Q: A glutamate juts from a helix of the flavin prenyltransferase UbiX, beside a patch of hydrophobic side chains. That site is the target, and a nanobody is the binder.

Target sequence: MTALNKNRLIIGISGASGIIYGLTLLQILKNLGDTKRPELHLVMSRSAEITLAYETKMKIKEVHQLADVVHANKDISASIASGSFKTDGMIIAPCSMKTLAEIASGVTNNLISRAADVTLKERRRLVCLTRETPLHTGHIKNMLALSEMGGIVAPPVPAFYAQPETIDDIVEHTAGRILDLFDIEVGLVKRWKDS

Starting nanobody, numbered sequentially rather than by an antibody scheme: QVQLVESGGGLAQAGGSLRLSCAASGRLSVNYNMAWFRQPPGKEREFVAAGLWNIDDTYYADSVKGRFTISRDNAKNTVYLQMNSLKPEDTAVYYCAAGKFGVVRSPSDADYWGQGTQVTVSS

Predicted structure:
Amino acid sequence: MTALNKNRLIIGISGASGIIYGLTLLQILKNLGDTKRPELHLVMSRSAEITLAYETKMKIKEVHQLADVVHANKDISASIASGSFKTDGMIIAPCSMKTLAEIASGVTNNLISRAADVTLKERRRLVCLTRETPLHTGHIKNMLALSEMGGIVAPPVPAFYAQPETIDDIVEHTAGRILDLFDIEVGLVKRWKDS
Amino acid sequence: QVQLVESGGGLAQAGGSLRLSCAASGRLSVNYNMAWFRQPPGKEREFVAAGLWNIDDTYYADSVKGRFTISRDNAKNTVYLQMNSLKPEDTAVYYCAAGKFGVVRSPSDADYWGQGTQVTVSS
């Protein structure tokens, strides 16, 4: 039996359609056993709170209860704004085109973009579930810039080869694949191609 | 298609205990939270207990707080209601409910319902 897991993971939620991806990641991570579960740091933009109300019945207070530490998006003095605060990286789910542009251009006047910038400069893994369709050239250029900076551009494209039967199957598969990028084993995302 | 199946109901004496179980037959996503409701004779269905399983937060109606405990076996996708210090007013049909995302606090929050199990408490 190994020591308790003390790793930290940052979950950013910005104002794009698909709030379910951020919520599903939080719920999967919270449901891990104590030895596997990272300390969860949550930051949501104001626009993400609006999207939450449109897309779900979940209240913002209930979302906050899924995290160990909740940070205000305007609080650029938060622990996750400092490179000396060790983390395993950051997932932004969903990642709006505004947030993508801020990260790509180095504009860090809110905590989501600041924490992402810190994650990149410390060579920690940054995964952005970019959500926008269709795309224009500016969107694509910002995605390229993110990739060149070492960020992972991960639009939440359904994996139909996994033969999903429900919307939840699609979302959970995507969440599981994102967590694989952090070497986080998720018991709920099984490889049951034969069942 | 998910079906919720309650079990463990029956007769109990006042002051006694019963444990209800609710199992999902089928796959529930991690986004579903589960709850217990009850319908006393001649009354409307009322909230009993709910859990946010992913965060271990639990919620109880004032009439059962301290006596009832909701819990979950994550491996079996089963929710339990441990009912202690039973009173005759706990007599009701108990229903398991599941709703996506938020706490299931009212019937309108539920996407799935079980068929119910009768609990009768005699003095």
């Amino acid at each position: 039996m190994t020591a308790l897991n003390k790793n930290r993971l940052i979950i950013g939620i910005s104002g794009a359609s698909g709030i379910i991806y951020g919520l599903t990641l939080l719920q999967i991570l919270k449901n891990l056993g104590d030895t596997k579960r990272p300390e969860l740091h949550l930051v949501m933009s104001r626009s993400a709170e609006i999207t939450l109300a449109y897309e779900t019945k979940m209240k913002i207070k209930e979302v906050h209860q899924l995290a160990d530490v909740v940070h205000a998006n305007k609080d650029i003095s938060a622990s996750i704004a400092s490179g000396s605060f060790k983390t395993d990286g950051m997932i932004i789910a969903p990642c709006s085109m505004k947030t993508l542009a801020e990260i790509a251009s180095g504009v860090t006047n809110n905590l989501i973009s600041r924490a992402a910038d810190v994650t990149l400069k410390e060579r920690r893994r940054l995964v952005c579930l970019t959500r926008e369709t269709p795309l224009h050239t500016g969107h694509i250029k910002n995605m390229l810039a993110l990739s060149e900076m070492g960020g992972i551009v991960a639009p939440p494209v359904p994996a139909f080869y996994a033969q999903p039967e429900t919307i939840d199957d699609i979302v959970e598969h995507t969440a599981g694949r994102i967590l694989d990028l952090f070497d986080i084993e998720v018991g709920l995302v099984k490889r049951w191609k034969d069942s | 298609q998910v079906q919720l199946v309650e079990s463990g109901g029956g007769l109990a004496q006042a002051g006694g205990s019963l444990r209800l179980s609710c199992a999902a037959s089928g796959r529930l996503s991690v986004n579903y939270n589960m709850a217990w409701f009850r319908q006393p004779p001649g009354k409307e269905r009322e909230f009993v207990a709910a859990g946010l399983w992913n965060i271990d937060d639990t919620y109880y109606a004032d009439s059962v707080k301290g006596r009832f405990t909701i819990s979950r076996d994550n491996a079996k996708n089963t929710v339990y209601l441990q009912m202690n210090s039973l009173k005759p007013e706990d007599t009701a049909v108990y229903y398991c409910a599941a709703g996506k995302f938020g706490v299931v606090r009212s019937p309108s929050d539920a996407d799935y319902w079980g068929q119910g199990t009768q609990v009768t408490v005699s003095s």

How do they meet?

A: Every structure and binding outcome here is a prediction from modeling, not a measurement. The binder's CDR1 loop reaches that glutamate, Glu172, while CDR2 lies against the target's Gln27, Lys30 and Gln65, and CDR3 covers its Ile20 and Leu23.

Q: Each trial mutates the best design so far and is compared with it. What comes of Leu52 to Val in CDR2 with Phe101 to Leu in CDR3?

A: Predicted binding is greatly reduced, and no reliable pose emerges. Leu52 only grazes the target, but Phe101 rests on the target's Ile20, Leu23, Thr56 and Met58. Leucine may underfill that hydrophobic patch, though the two effects cannot be separated.

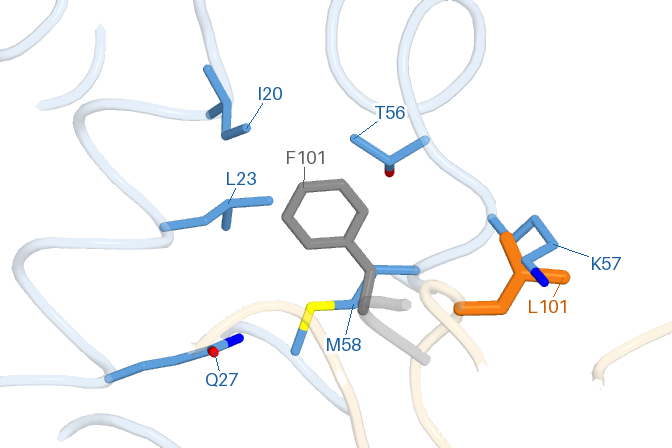
Phe101 to Leu, overlaid on the earlier pose near Ile20, Leu23 and Met58, with the old side chain gray, the new orange and target residues blue. The close-ups each come from a single predicted structure, whose polar contacts are dashed; the discussion ignores those that don't recur across predictions.

Q: And Ser29 to Thr in CDR1, with Asn54 to Phe in CDR2?

A: Predicted affinity falls, and the binder's placement becomes uncertain. Ser29 hydrogen-bonds to the target's Glu172, and Asn54 to its Gln27. Threonine keeps a hydroxyl, but phenylalanine cannot replace the amide's bond, which may contribute.

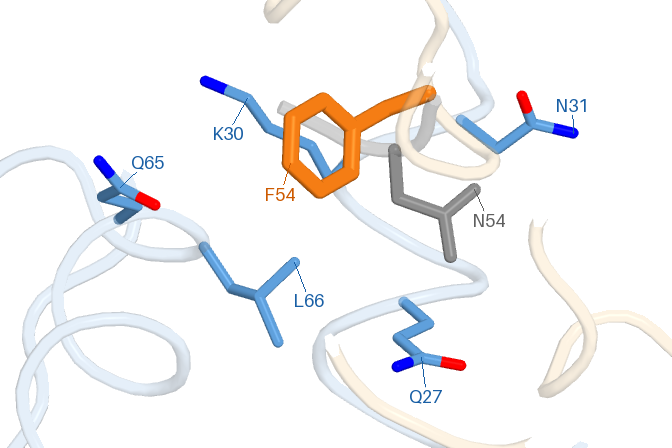
Asn54 to Phe beside the target's Gln27 and Lys30.

Q: What about Val30 to Ile and Asn31 to Asp, both in CDR1?

A: Predicted binding is much weaker, with no dependable pose. Val30 nestles against the target's Gln27 and Ile28, and the binder's Asn31 hydrogen-bonds to Thr24. Extra bulk may crowd the fit, or the new negative charge may repel nearby Glu172.

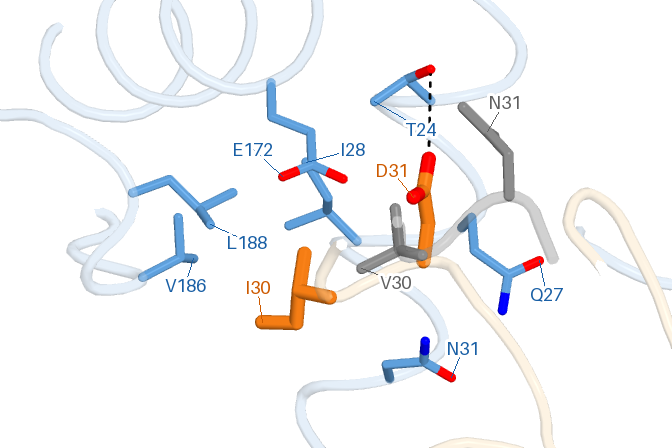
Val30 to Ile and Asn31 to Asp near the target's Thr24, Ile28 and Glu172.

Q: Pro107 to Val, in CDR3?

A: Predicted binding is essentially unchanged. Neither side chain keeps contact with the target, and proline stays.

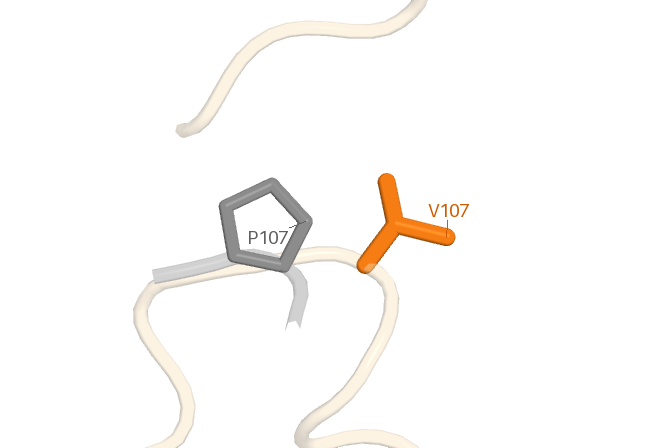
Pro107 to Val, with no target residue close enough to draw.

Q: How does Ser29 to Lys fare?

A: Predicted binding is reduced. Lysine forms a salt bridge with the target's Asp169 but gives up serine's hydrogen bond to Glu172. New contacts appear elsewhere, yet the binder's Asn54 loses hold of Gln27, suggesting that the long side chain shifts the fit.

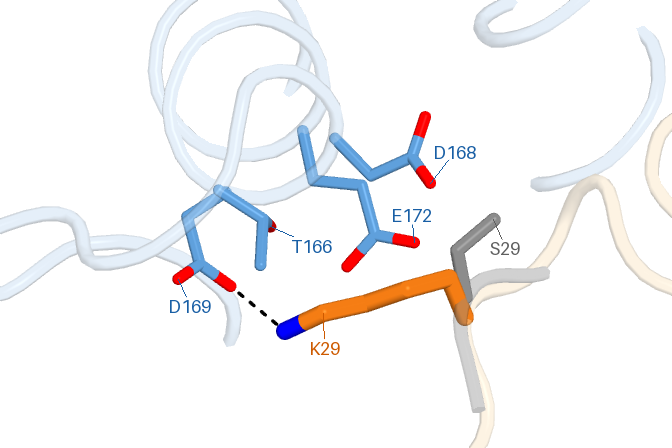
Ser29 to Lys among the target's Asp168, Asp169 and Glu172.

Q: And Ile55 to Arg, in CDR2?

A: Predicted affinity falls, leaving the pose unresolved. Isoleucine lies against the target's Lys30, Gln65 and Leu66, where a long, positive side chain probably suits neither the leucine nor the lysine.

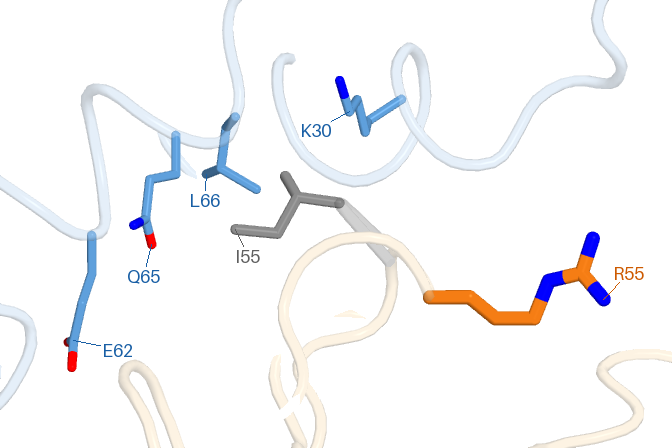
Ile55 to Arg, overlaid on the earlier pose near the target's Lys30, Gln65 and Leu66.

Q: What do Lys100 to Ser and Arg105 to Lys do in CDR3?

A: Predicted binding is improved, and both are carried forward. Lys100's salt bridge to the target's Asp168 disappears, as does Arg105's faint contact with Glu62, and neither replacement engages steadily. Meanwhile, the binder's Val30 and framework Lys76 reach the target's Asn31. The gain may come from this resettling, but neither mutation can be credited alone.

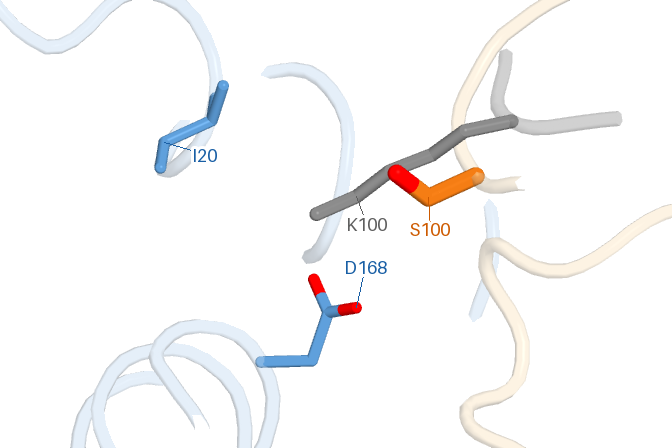
Lys100 to Ser near the target's Ile20 and Asp168.

Q: Then Ser100 to Ala with Asp109 to Asn, also in CDR3?

A: Predicted affinity falls sharply, and no trustworthy pose remains. Ser100 has no steady partner, whereas Asp109 forms a salt bridge with the target's Lys57. Neutralizing that charge is a plausible cause, though losing serine's hydroxyl could also matter.

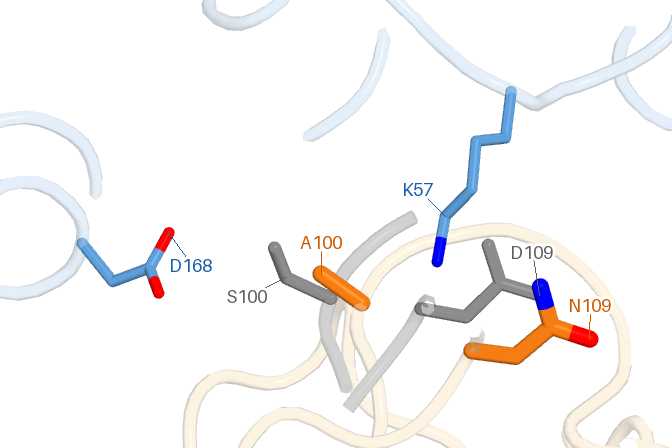
Asp109 to Asn and Ser100 to Ala near the target's Lys57 and Asp168.

Q: Asp57 to Thr, in CDR2?

A: Predicted affinity rises, so threonine is kept. Aspartate by now just brushes the target's Gln65, and threonine makes no lasting contact. The binder's Ser29 switches from hydrogen-bonding Glu172 to resting against it. These contacts do not explain the gain.

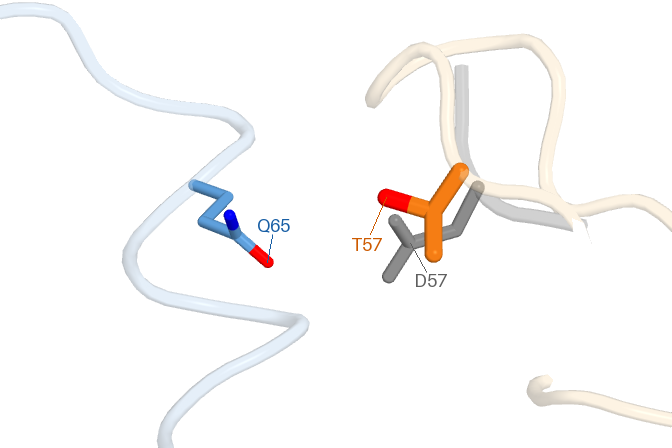
Asp57 to Thr near the target's Gln65.

Q: What follows from Tyr59 to Leu in CDR2, with Asp109 to Glu?

A: Predicted binding is weaker. Glutamate leans on the target's Lys57 as aspartate does, but leucine cannot make tyrosine's hydrogen bond to Glu62. The binder's Asn54 also loses its bond to Gln27's backbone. These losses may outweigh Ser29's restored bond to Glu172.

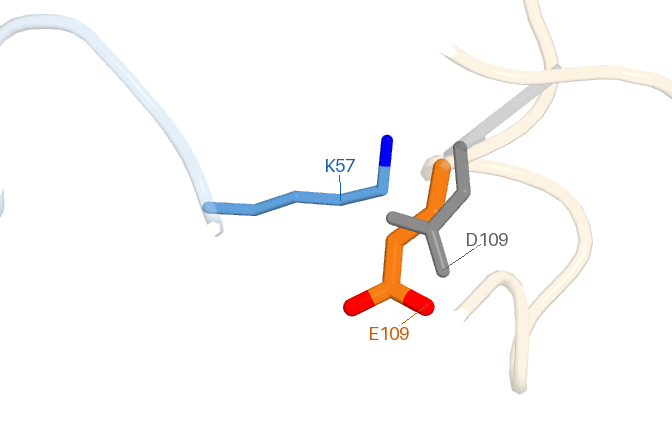
Asp109 to Glu beside the target's Lys57.

Q: And Val30 to Asn with Asp109 to Trp?

A: There is a large fall in predicted affinity, with no convincing pose. A polar amide replaces valine against the target's Ile28, and a bulky ring replaces the small acid beside its Lys57. Either could disrupt the fit.

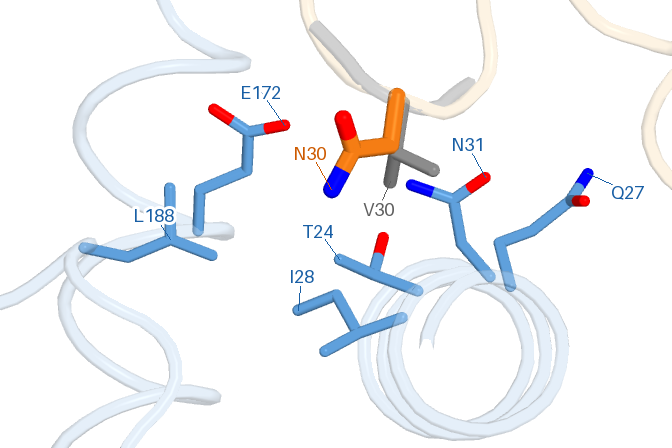
Val30 to Asn, overlaid on the earlier pose near the target's Gln27, Ile28 and Glu172.

Q: How about Asn54 to Ile with Ile55 to Val?

A: Predicted binding is reduced. Ile54 touches the target's Lys30, Asn31 and Leu66 but forfeits asparagine's hydrogen bonds to Gln27. The shorter Val55 keeps Gln65 while losing Glu62 and Leu66, and the binder's Tyr59 releases Glu62. The added hydrophobic contact apparently fails to compensate.

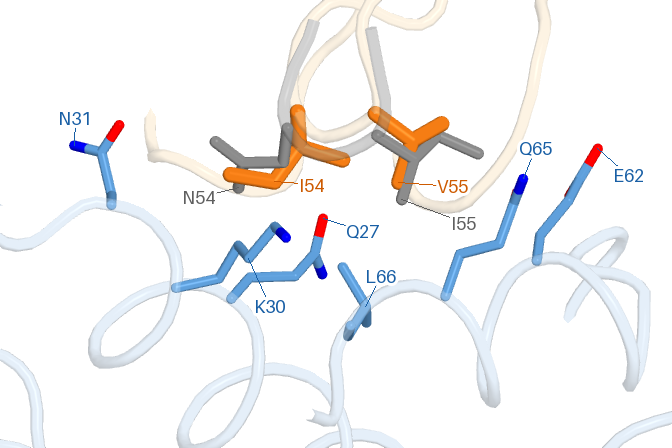
Asn54 to Ile and Ile55 to Val near the target's Gln27, Gln65 and Leu66.

Q: Tyr32 to Met in CDR1, with Trp53 to Phe in CDR2?

A: Predicted binding is stronger, and both mutations stay. Position 32 skims the target's Asp168 before and after, and position 53 has no steady contact either way. However, the binder's Ser29 regains its hydrogen bond to Glu172, Val30 settles against Glu172, and Ser100 bonds to Asp168. The smaller side chains may help indirectly, by letting the loops seat differently.

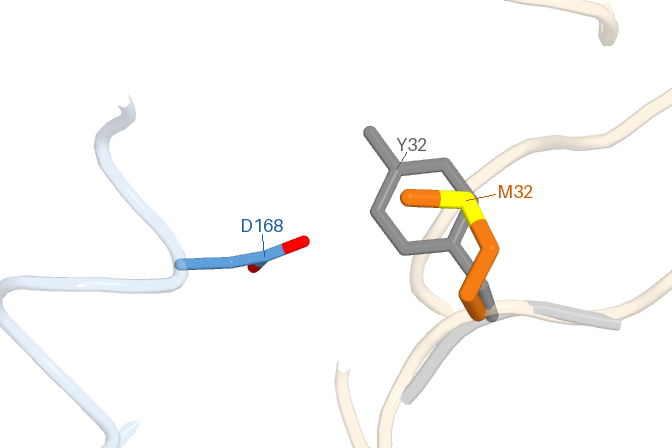
Tyr32 to Met near the target's Asp168.

Q: What does Ser100 to Tyr do?

A: Predicted affinity holds about level, so serine remains. Tyrosine keeps the backbone hydrogen bond to the target's Lys57 and rests on Asp168 instead of bonding to it. The binder's Asn31 picks up a bond to Asp168, perhaps offsetting packing lost elsewhere.

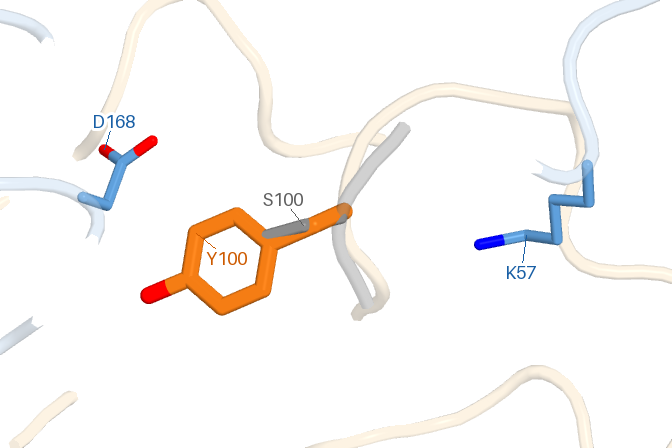
Ser100 to Tyr with the target's Lys57 and Asp168.

Q: And Leu52 to Pro with Phe101 to Trp?

A: Predicted binding is far weaker. Tryptophan preserves phenylalanine's contacts, including backbone bonds to the target's Lys57 and Met58, and adds packing on Met58. Proline loses leucine's contact with Glu62, and the binder's Asn54, Ile55 and Ser29 each lose an interaction. Proline may distort CDR2, or the larger ring may displace the binder.

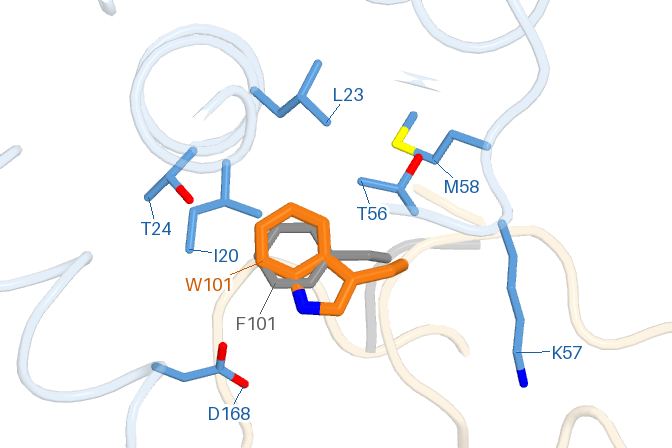
Phe101 to Trp among the target's Ile20, Leu23, Thr56 and Met58.

Q: Which design is best overall?

A: The one carrying Tyr32 to Met, Trp53 to Phe, Asp57 to Thr, Lys100 to Ser and Arg105 to Lys. Its predicted binding is much stronger than the starting design's, and its modeled interface is confident.

Final sequence: QVQLVESGGGLAQAGGSLRLSCAASGRLSVNMNMAWFRQPPGKEREFVAAGLFNIDTTYYADSVKGRFTISRDNAKNTVYLQMNSLKPEDTAVYYCAAGSFGVVKSPSDADYWGQGTQVTVSS

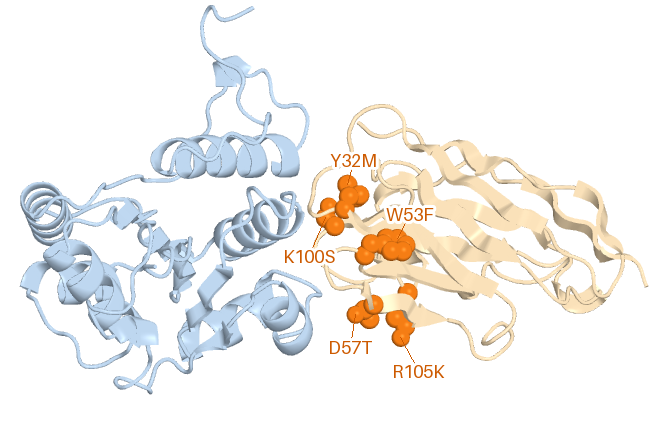
The final complex, target pale blue and binder pale orange, with side chains that differ from the start as orange spheres.

Q: What does this target want from a binder?

A: The predictions favor compact hydrophobic side chains at binder positions 30 and 55, against the target's Ile28 and Leu66, and phenylalanine at 101 over Ile20 and Leu23. Around these, they favor the binder's Arg27 and Ser29 facing Glu172, Asn31 bonding to Thr24, Asn54 to Gln27, Leu52 and Tyr59 meeting Glu62, and Asp109 beside Lys57. Position 100 accepts serine or tyrosine.

They disfavor long positive side chains at 29 and 55. Hydrophobic replacements at 54 and 59 and resizing at 30 and 101 also look unfavorable, though these appear only in paired mutations. The predicted gains come mostly from residues at the margins of the interface, with the central side chains left in place.